# Fitting a nanobody to the aromatic and charged surface of a LamG-like domain

The target is a bacterial protein with a LamG-like jellyroll fold, and its binding site poses a mixed chemical problem. Exposed tryptophans and tyrosines lie among arginines and aspartates, so a binder must cover broad rings without stranding the charges beside them. Every structure and binding outcome here is computed by a predictive model, and none is measured.

Target sequence: MLRKTILYLTLVIFSTSFSAHAAKKGLVSAWLFEENGGDVIKDIVSGHDGEVKGTLKWVADGKMGKALQFPGKGDSYVRIDHDDVFNADPYSFVAWVKLNAASWQYIVWRNGDVWPEPKQLRHLDIWIHDADYPVFMWNAAQGNGRIDGKTIIADGNWHHIAKIYDGKKVQMYVDGKLDGEEPSGGELVQNVSPIWIGARPGNVAATGLFDEVGFFKEALSEKELNDVMKTGLAEYAAVEASGKTTTTWGLLKSTK

Starting nanobody: QVQLQESGGGLVQPGGSLRLSCAASGRILENYYMSWFRQAPGKEREFVATAIDGDTDTFYADSVQGRFTVSRDNAKNTVYLQMNSLKPEDTAVYYCAIQQFDRDDNPEVYWGQGTQVTVSS

Predicted structure:
Amino acid sequence: MLRKTILYLTLVIFSTSFSAHAAKKGLVSAWLFEENGGDVIKDIVSGHDGEVKGTLKWVADGKMGKALQFPGKGDSYVRIDHDDVFNADPYSFVAWVKLNAASWQYIVWRNGDVWPEPKQLRHLDIWIHDADYPVFMWNAAQGNGRIDGKTIIADGNWHHIAKIYDGKKVQMYVDGKLDGEEPSGGELVQNVSPIWIGARPGNVAATGLFDEVGFFKEALSEKELNDVMKTGLAEYAAVEASGKTTTTWGLLKSTK
Amino acid sequence: QVQLQESGGGLVQPGGSLRLSCAASGRILENYYMSWFRQAPGKEREFVATAIDGDTDTFYADSVQGRFTVSRDNAKNTVYLQMNSLKPEDTAVYYCAIQQFDRDDNPEVYWGQGTQVTVSS
Repeated sequence: MLRKTILYLTLVIFSTSFSAHAAKKGLVSAWLFEENGGDVIKDIVSGHDGEVKGTLKWVADGKMGKALQFPGKGDSYVRIDHDDVFNADPYSFVAWVKLNAASWQYIVWRNGDVWPEPKQLRHLDIWIHDADYPVFMWNAAQGNGRIDGKTIIADGNWHHIAKIYDGKKVQMYVDGKLDGEEPSGGELVQNVSPIWIGARPGNVAATGLFDEVGFFKEALSEKELNDVMKTGLAEYAAVEASGKTTTTWGLLKSTK
Repeated sequence: QVQLQESGGGLVQPGGSLRLSCAASGRILENYYMSWFRQAPGKEREFVATAIDGDTDTFYADSVQGRFTVSRDNAKNTVYLQMNSLKPEDTAVYYCAIQQFDRDDNPEVYWGQGTQVTVSS
């Protein structure tokens, strides 16, 4: 109770200063999964809040603070409404996941494959192959692209996954290390899809924990990505705040 | 293959209602979505409505929001479009589409033949 109150007050106190520093770092949205209840997943940067669908479970033992448990059911996920900023070029997407070994799973789905029309409009599409490695798929002006990762990540351990799109290529990073890259095939297609975290709604879904999901309107360098991975989204964006202030999030750092 | 059969179109006065249905048959995969589109004479085909995960997460074009309701009967592989408060600008051929996905996330798309909806006084 007191910890929740302190975190809330810290976030409110930093609201305008934090947003200004996040903008300098290119951070658009950060979903930290610290709410510990309810059906709203706060975007602490820009207010692109997520809505819990179905049954997700809050857990205290996340990667950084608390986390959200996904049950591997297609009716259970987080939906974030579309905003044009999510069609950014360049962009980066990051997440901490602790996924069980399972068949086909989804980390994030932001595609126009079924809405607003049934055609190939993949912009942000990260899933887990039956062999438990990550797959990125996308459509671009000169063709489609795909990266099959080399690292098994659905193994019951925490892993950091990142997609870096710089306008010319797409890179897959796992645990802060390059795990694959391909030319983008030109500009990625745009769509008006929501962001769905943890499922392709109605079907393929993740089984495990999610934490520290973020979207950047820049192509993070490897160094920047490793800084994000090691410090967490809130602390990464708060660097250069007046004096050396420590957020409540920084006090909750624990690695496992 | 997949075949789609739309029905329920017709002539109706402004302010009236129609209920469209579309039944899918053939080789239906477990992972699929069904949507409604329409095409007025001389215009491009446009999205109308879809249900993403059964009867949750529904999407509508702005022009039909609040007037049309999409729903689905999974047991029959059938999608419905309840169209209320119809306007002359809703006059079009209405098409059903199914998009289904194999295990490697490759899509297949099939279209129905369409059903005419005419709204006129």

Numbering runs sequentially along each chain and follows no antibody scheme. Residues belong to the nanobody unless marked as the target's. Each round edits the current lead, the best design so far, and is compared with it.

## CDR3 and the neighbouring loops

Round 1 combines D102Y and P107N in CDR3. D102 only grazes target W104, while P107 rests against target Q120. This variant is predicted to bind far more weakly than the current lead. It finds no reliable pose, so contacts cannot explain the loss, though replacing a rigid proline may loosen the loop.

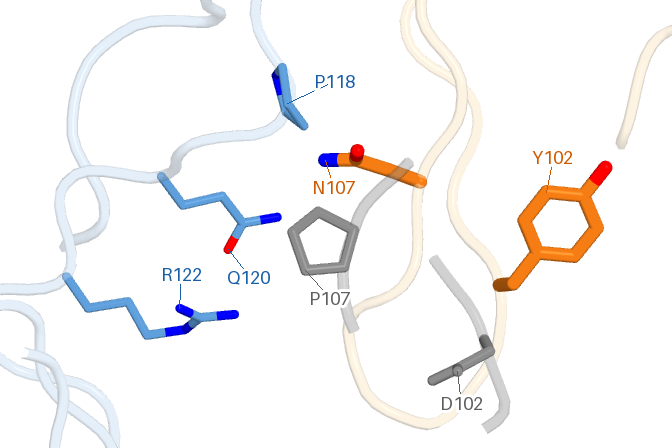
D102Y and P107N, with target P118, Q120 and R122; in the close-ups, old side chains are gray, new ones orange and target residues blue. The close-ups each come from a single predicted structure, whose polar contacts are dashed; a bond that most other predictions lack is treated as absent in the text.

Round 2 makes the single edit Q99Y. This CDR3 glutamine hydrogen-bonds to the backbone of target D113 and lies against target D113, V114 and P118. Once the edit is made, the modelled interaction is severely undermined. No dependable placement emerges, and a plausible reason is that a bulky ring cannot fit where the slender amide reaches the backbone.

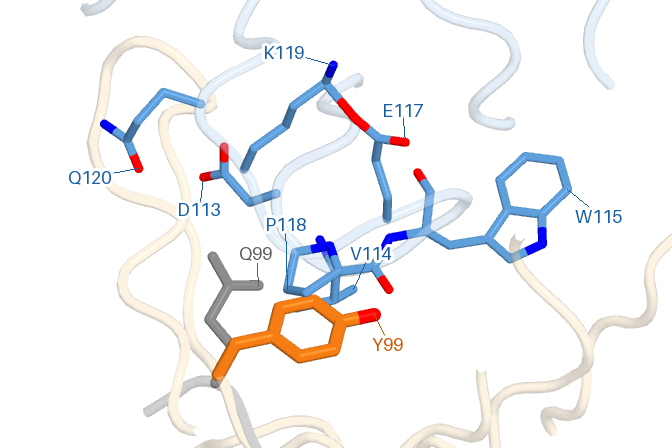
Q99Y laid onto the earlier design's pose, beside the target loop from D113 to Q120.

Round 3 pairs D57S with D102P. In CDR2, D57 hydrogen-bonds to target Y77 and W196 and forms a salt bridge with target R79, whereas D102 has little contact. Predicted engagement of the target wanes sharply, and the model cannot settle on a complex. Serine gives up the charge and proline constrains the CDR3 backbone, so either could be responsible.

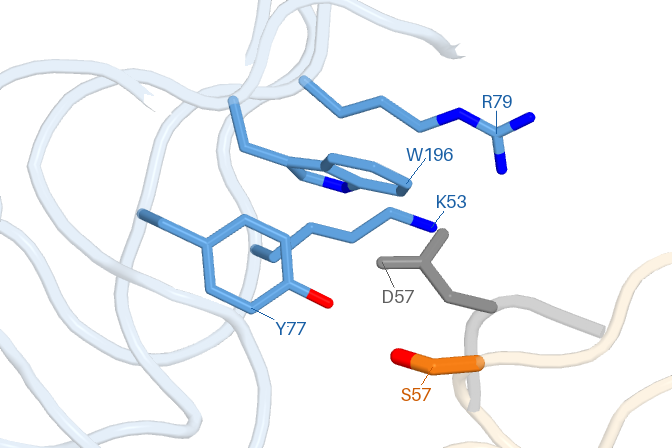
D57S laid onto the earlier design's pose, with target K53, Y77, R79 and W196.

Round 4 tries R103E and D105W. R103 pairs with target D130 and hydrogen-bonds to target S103. D105 sits by target W104, W127 and the like-charged D125, bonding to target Y106 and R122 and pairing with target R200. Following these edits, computed binding is greatly reduced. There is no trustworthy pose, but reversing one paired charge and removing another probably disrupts the loop's electrostatic fit.

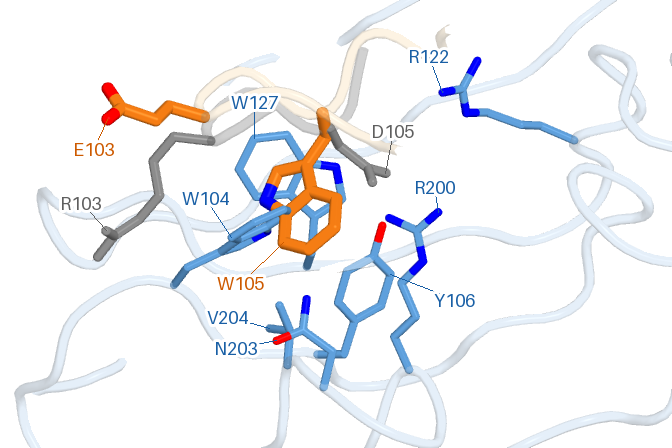
D105W and R103E laid onto the earlier design's pose, with target residues including W104, Y106, R122, W127 and R200.

Round 5 introduces Q99E and R103S, at the residues that hold the target's D113 backbone and D130 side chain, respectively. The predicted effect on binding is negative. Both new side chains merely brush the target, and N31 loses its hydrogen bond to target N203. Glutamate cannot donate a hydrogen bond as glutamine does, and serine cannot form a salt bridge, so both may contribute.

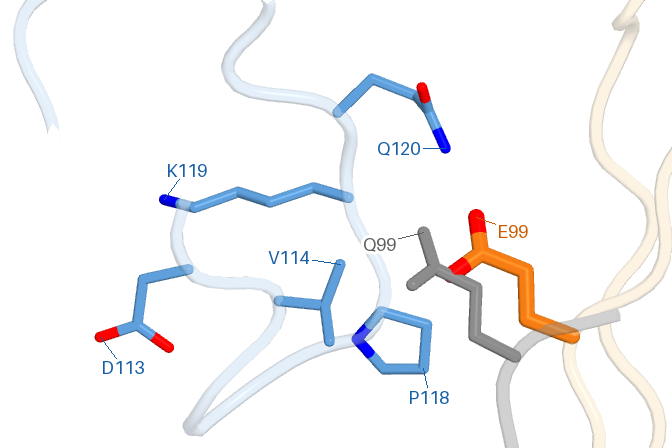
Q99E, with target D113, V114, P118, K119 and Q120.

Round 6 brings together Y33R, F101M and R103E. In CDR1, Y33 covers target W109 and V114 and hydrogen-bonds to the backbone of target P201. F101 leans on target D113 and R200, and R103 pairs with target D130. The variant is expected to bind far more weakly, and it has no credible pose. Two lost rings and a reversed charge offer several possible causes. The starting design remains the current lead.

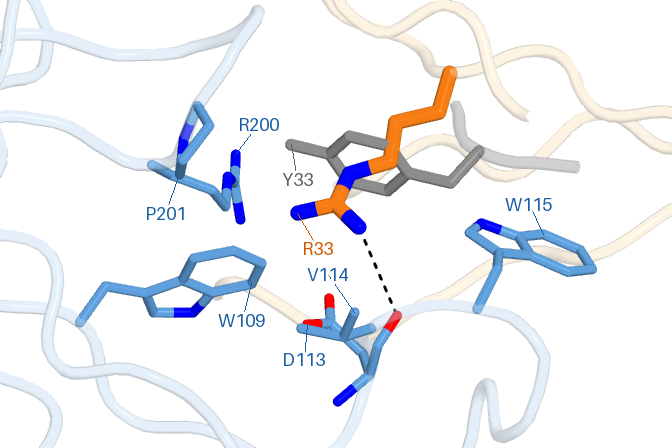
Y33R, with target W109, D113, V114, W115, R200 and P201.

## The CDR2 face and the flanks of CDR3

Round 7 combines I52L, F59A and F101W. I52 touches target P201, F59 spans target W115, P194 and W196, and F101 meets target D113 and R200. Once these edits are made, the modelled interaction is strengthened, and the variant becomes the current lead.

L52 now reaches target W115 and W196 as well as P201, A59 keeps only target W115, and W101 lies against target R200. Framework residues R72 and N74 gain hydrogen bonds to target N203 and the G202 backbone. Leucine may fill the hydrophobic patch better, and tryptophan offers arginine a broad ring face, but no edit can be credited separately.

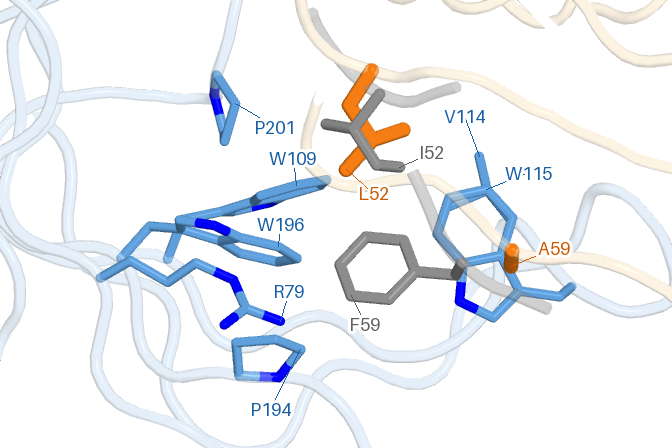
I52L and F59A, with target residues including W115, P194, W196 and P201.

Round 8 makes D57E alone, lengthening the acid that bonds to target Y77, R79 and W196. Predicted engagement intensifies, and the edit is carried forward. E57 keeps those polar bonds and also nestles against target Y77, W196 and P201, while T50 gains contact with target V114 and W101 with target D113. The extra methylene appears to add packing without sacrificing the salt bridge.

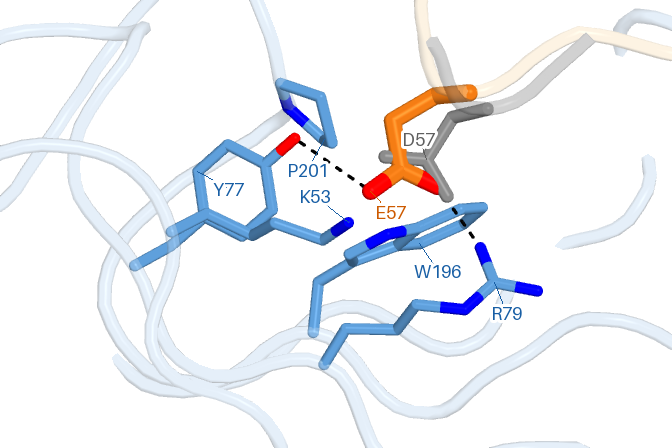
D57E, with target K53, Y77, R79, W196 and P201.

Round 9 tests E108T, at a CDR3 position with no lasting target contact. Following the edit, computed binding is essentially unaltered, so the current lead stays. T108 also stays clear of the target, which probably explains the tolerance. F37, L52 and Q99 each shed some packing at no evident cost.

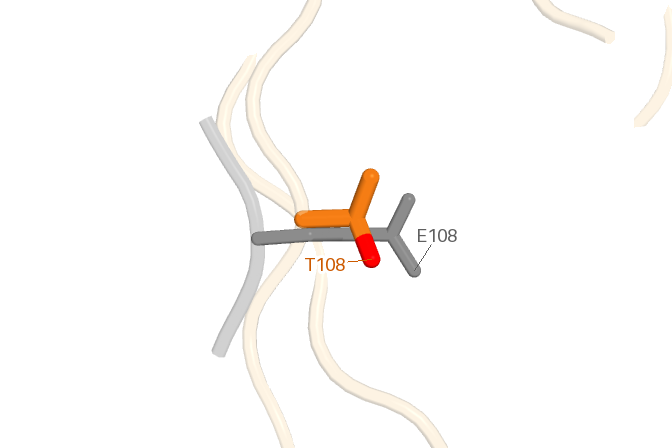
E108T, with no target residue close enough to be drawn.

Round 10 applies L52R, A59G and D104G. L52 sits among target V114, W115, W196 and P201, A59 touches target W115, and D104 holds target R146 by a salt bridge and a backbone hydrogen bond. The predicted effect is strongly negative, with no convincing pose. Possible causes include a charge placed in a hydrophobic patch, a lost ion pair and the flexibility of two glycines.

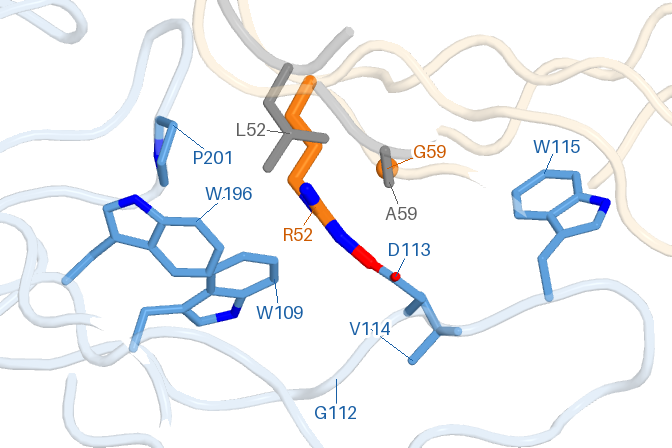
L52R and A59G, with target residues including V114, W115, W196 and P201.

Round 11 pairs E57F with P107T. E57 bonds to target Y77, R79 and W196, and P107 rests on target Q120. This variant is predicted to bind more weakly than the current lead. F57 scarcely reaches target Y77, and N31 loses its hold on target R200, N203 and V204, although T107 gains hydrogen bonds to target Q120 and R122. Those gains seem unable to repay the loss of the acid's network.

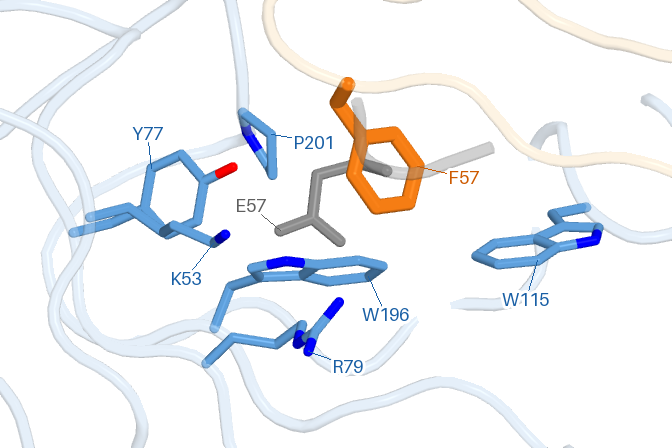
E57F, with target K53, Y77, R79, W115, W196 and P201.

Round 12 combines A59F with E108T. A59 touches target W115, while E108 stands away from the interface. Once both are made, the modelled interaction is strengthened, and this becomes the current lead. F59 lies against target W196 and T108 remains out of contact, while Y33, T50 and W101 each give up an interaction.

Because E108T alone is neutral in the same background, the restored phenylalanine probably supplies the gain. This suggests that F59A was a passenger in round 7, a reminder that an improved combination need not consist wholly of helpful edits.

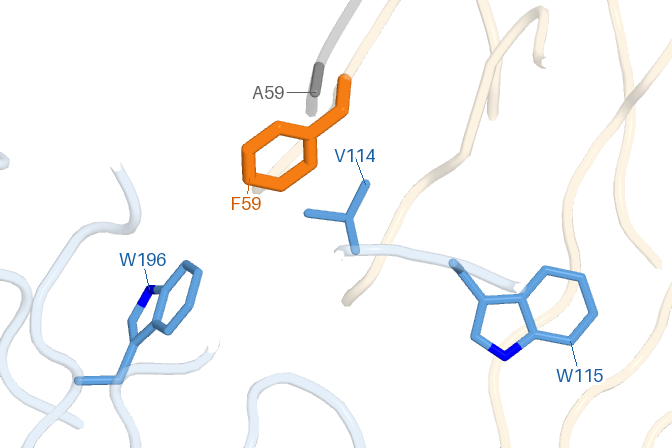
A59F, with target V114, W115 and W196.

## The polar contacts of CDR1 and CDR3

Round 13 introduces N31G, S35D and D105T. N31 hydrogen-bonds to target N203 and touches target W104, R200 and V204, while S35 has no regular partner. D105 pairs with target R122 and R200 and hydrogen-bonds to target Y106. Predicted engagement wanes. G31 and T105 keep only glancing contacts, and D35 meets target W115. Stripping polar anchors from two loops probably outweighs that new contact.

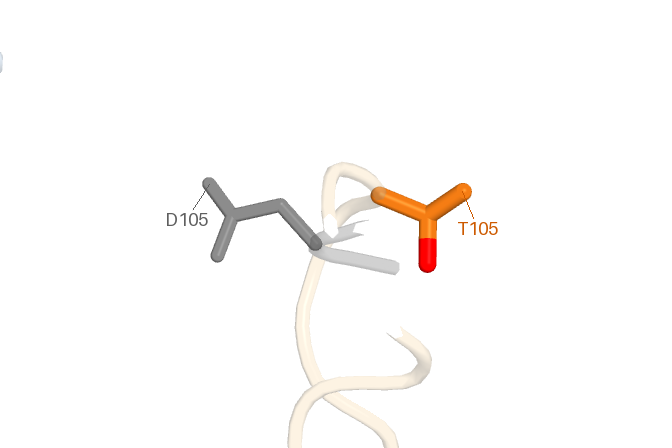
D105T, with the old binder laid onto the new pose and no target residue close enough to be drawn.

Round 14 tries D102N and R103P. D102 skims target W104, while R103 lies against that ring and bonds to target S103 and D130. Following the edits, computed binding is reduced. N102 behaves much like the aspartate, but P103 retains only the contact with target W104, and D105 loses its bond to target Y106. The missing arginine is the likelier cause, though it is not isolated.

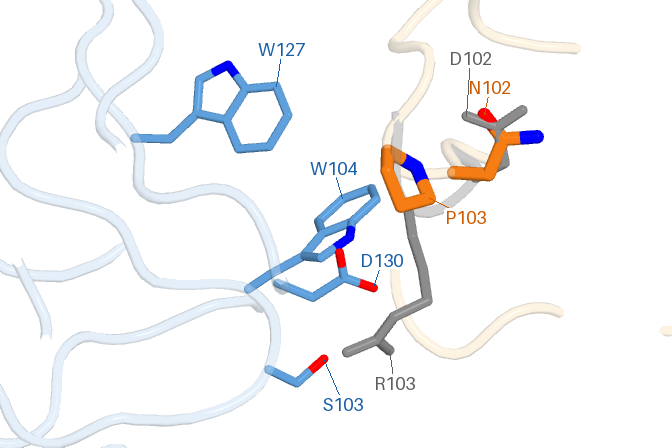
R103P and D102N, with target S103, W104, W127 and D130.

## Position 52 and the surrounding interface

Round 15 pairs N31Q with L52M. N31 hydrogen-bonds to target N203, and L52 now rests on target W196 and P201. The predicted effect is negative. Q31 bonds to the backbone of target V204 instead, and M52 extends to target W109 and V114. Meanwhile, E57 loses its hydrogen bond to target W196, as does R72 to target N203. The longer side chains may nudge their neighbours out of register.

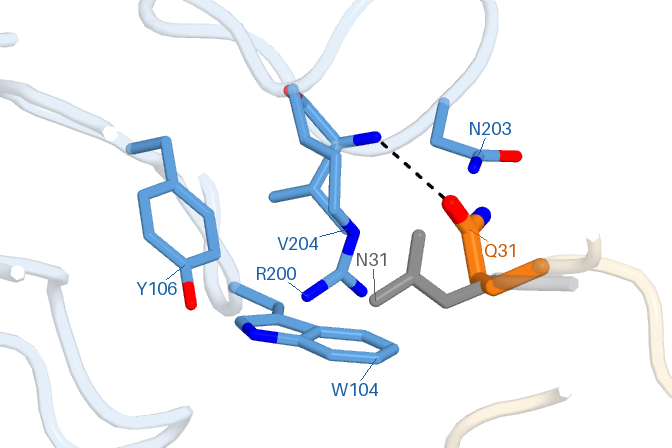
N31Q, with target W104, Y106, R200, N203 and V204.

Round 16 applies L52F, D104L and V109D. L52 covers target W196 and P201, D104 pairs with target R146, and V109 makes no persistent contact. The variant is expected to bind far more weakly than the current lead. F52 spreads over target W109, V114, W115 and W196, but E57 loses its bond to target Y77. L104 keeps only the backbone bond to target R146, and D109 finds no partner. Crowding in CDR2 and the lost salt bridge may both matter, despite new hydrogen bonds elsewhere.

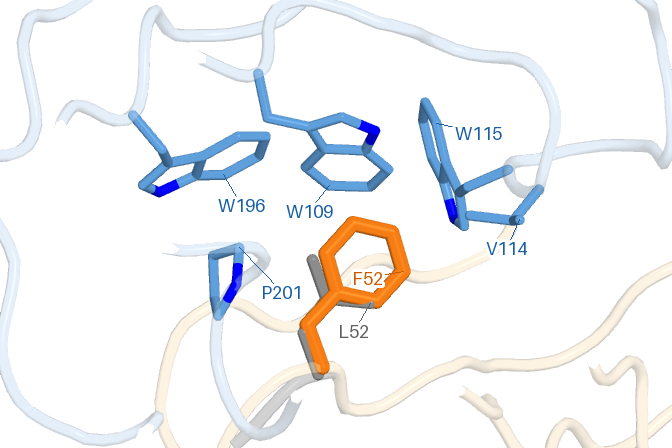
L52F, with target W109, V114, W115, W196 and P201.

Round 17 combines L52T, A97D and R103N. L52 lies on target W196 and P201, A97 is clear of the target, and R103 pairs with target D130. Once these edits are made, the modelled interaction is severely undermined. The nanobody adopts a different pose, in which T52 and N103 have no stable contacts and D97 pairs with target R200. That salt bridge belongs to another arrangement and apparently cannot replace the original anchors.

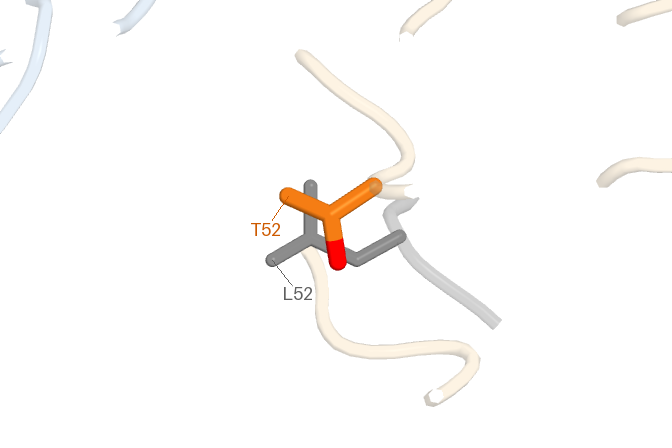
L52T, with the old binder laid onto the new pose and no target residue close enough to be drawn.

## What this target wants

The best design comes from round 12 and carries I52L, D57E, F101W and E108T, with position 59 back to phenylalanine. It is predicted to bind far better than the start, and its interface is modelled with confidence.

Final nanobody: QVQLQESGGGLVQPGGSLRLSCAASGRILENYYMSWFRQAPGKEREFVATALDGDTETFYADSVQGRFTVSRDNAKNTVYLQMNSLKPEDTAVYYCAIQQWDRDDNPTVYWGQGTQVTVSS

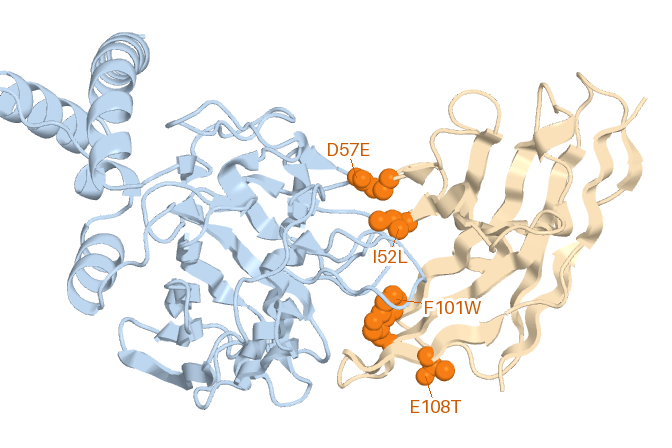
The whole final complex, with the target pale blue, the binder pale orange and the side chains that differ from the start as orange spheres.

In CDR2, the predictions favor glutamate at 57 for target Y77, R79 and W196, the clearest gain from a single edit. Beside it they favor leucine at 52 and phenylalanine at 59, covering target W196. In CDR1, the best model uses N31 to bond to target N203 and the Y33 ring to cover target W109 and W115.

In CDR3, they favor complementary charges: R103 for target D130, D104 for target R146, and D105 for target R122 and R200. W101 supplies a ring against target W115 and R200, while position 108 tolerates either glutamate or threonine.

The predictions argue against tyrosine at 99, against removing or reversing the paired charges, and against charged, polar or larger replacements for L52. Most of these warnings come from combined edits, so individual blame is uncertain. Overall, they favor closer hydrophobic packing that leaves the existing polar network in place.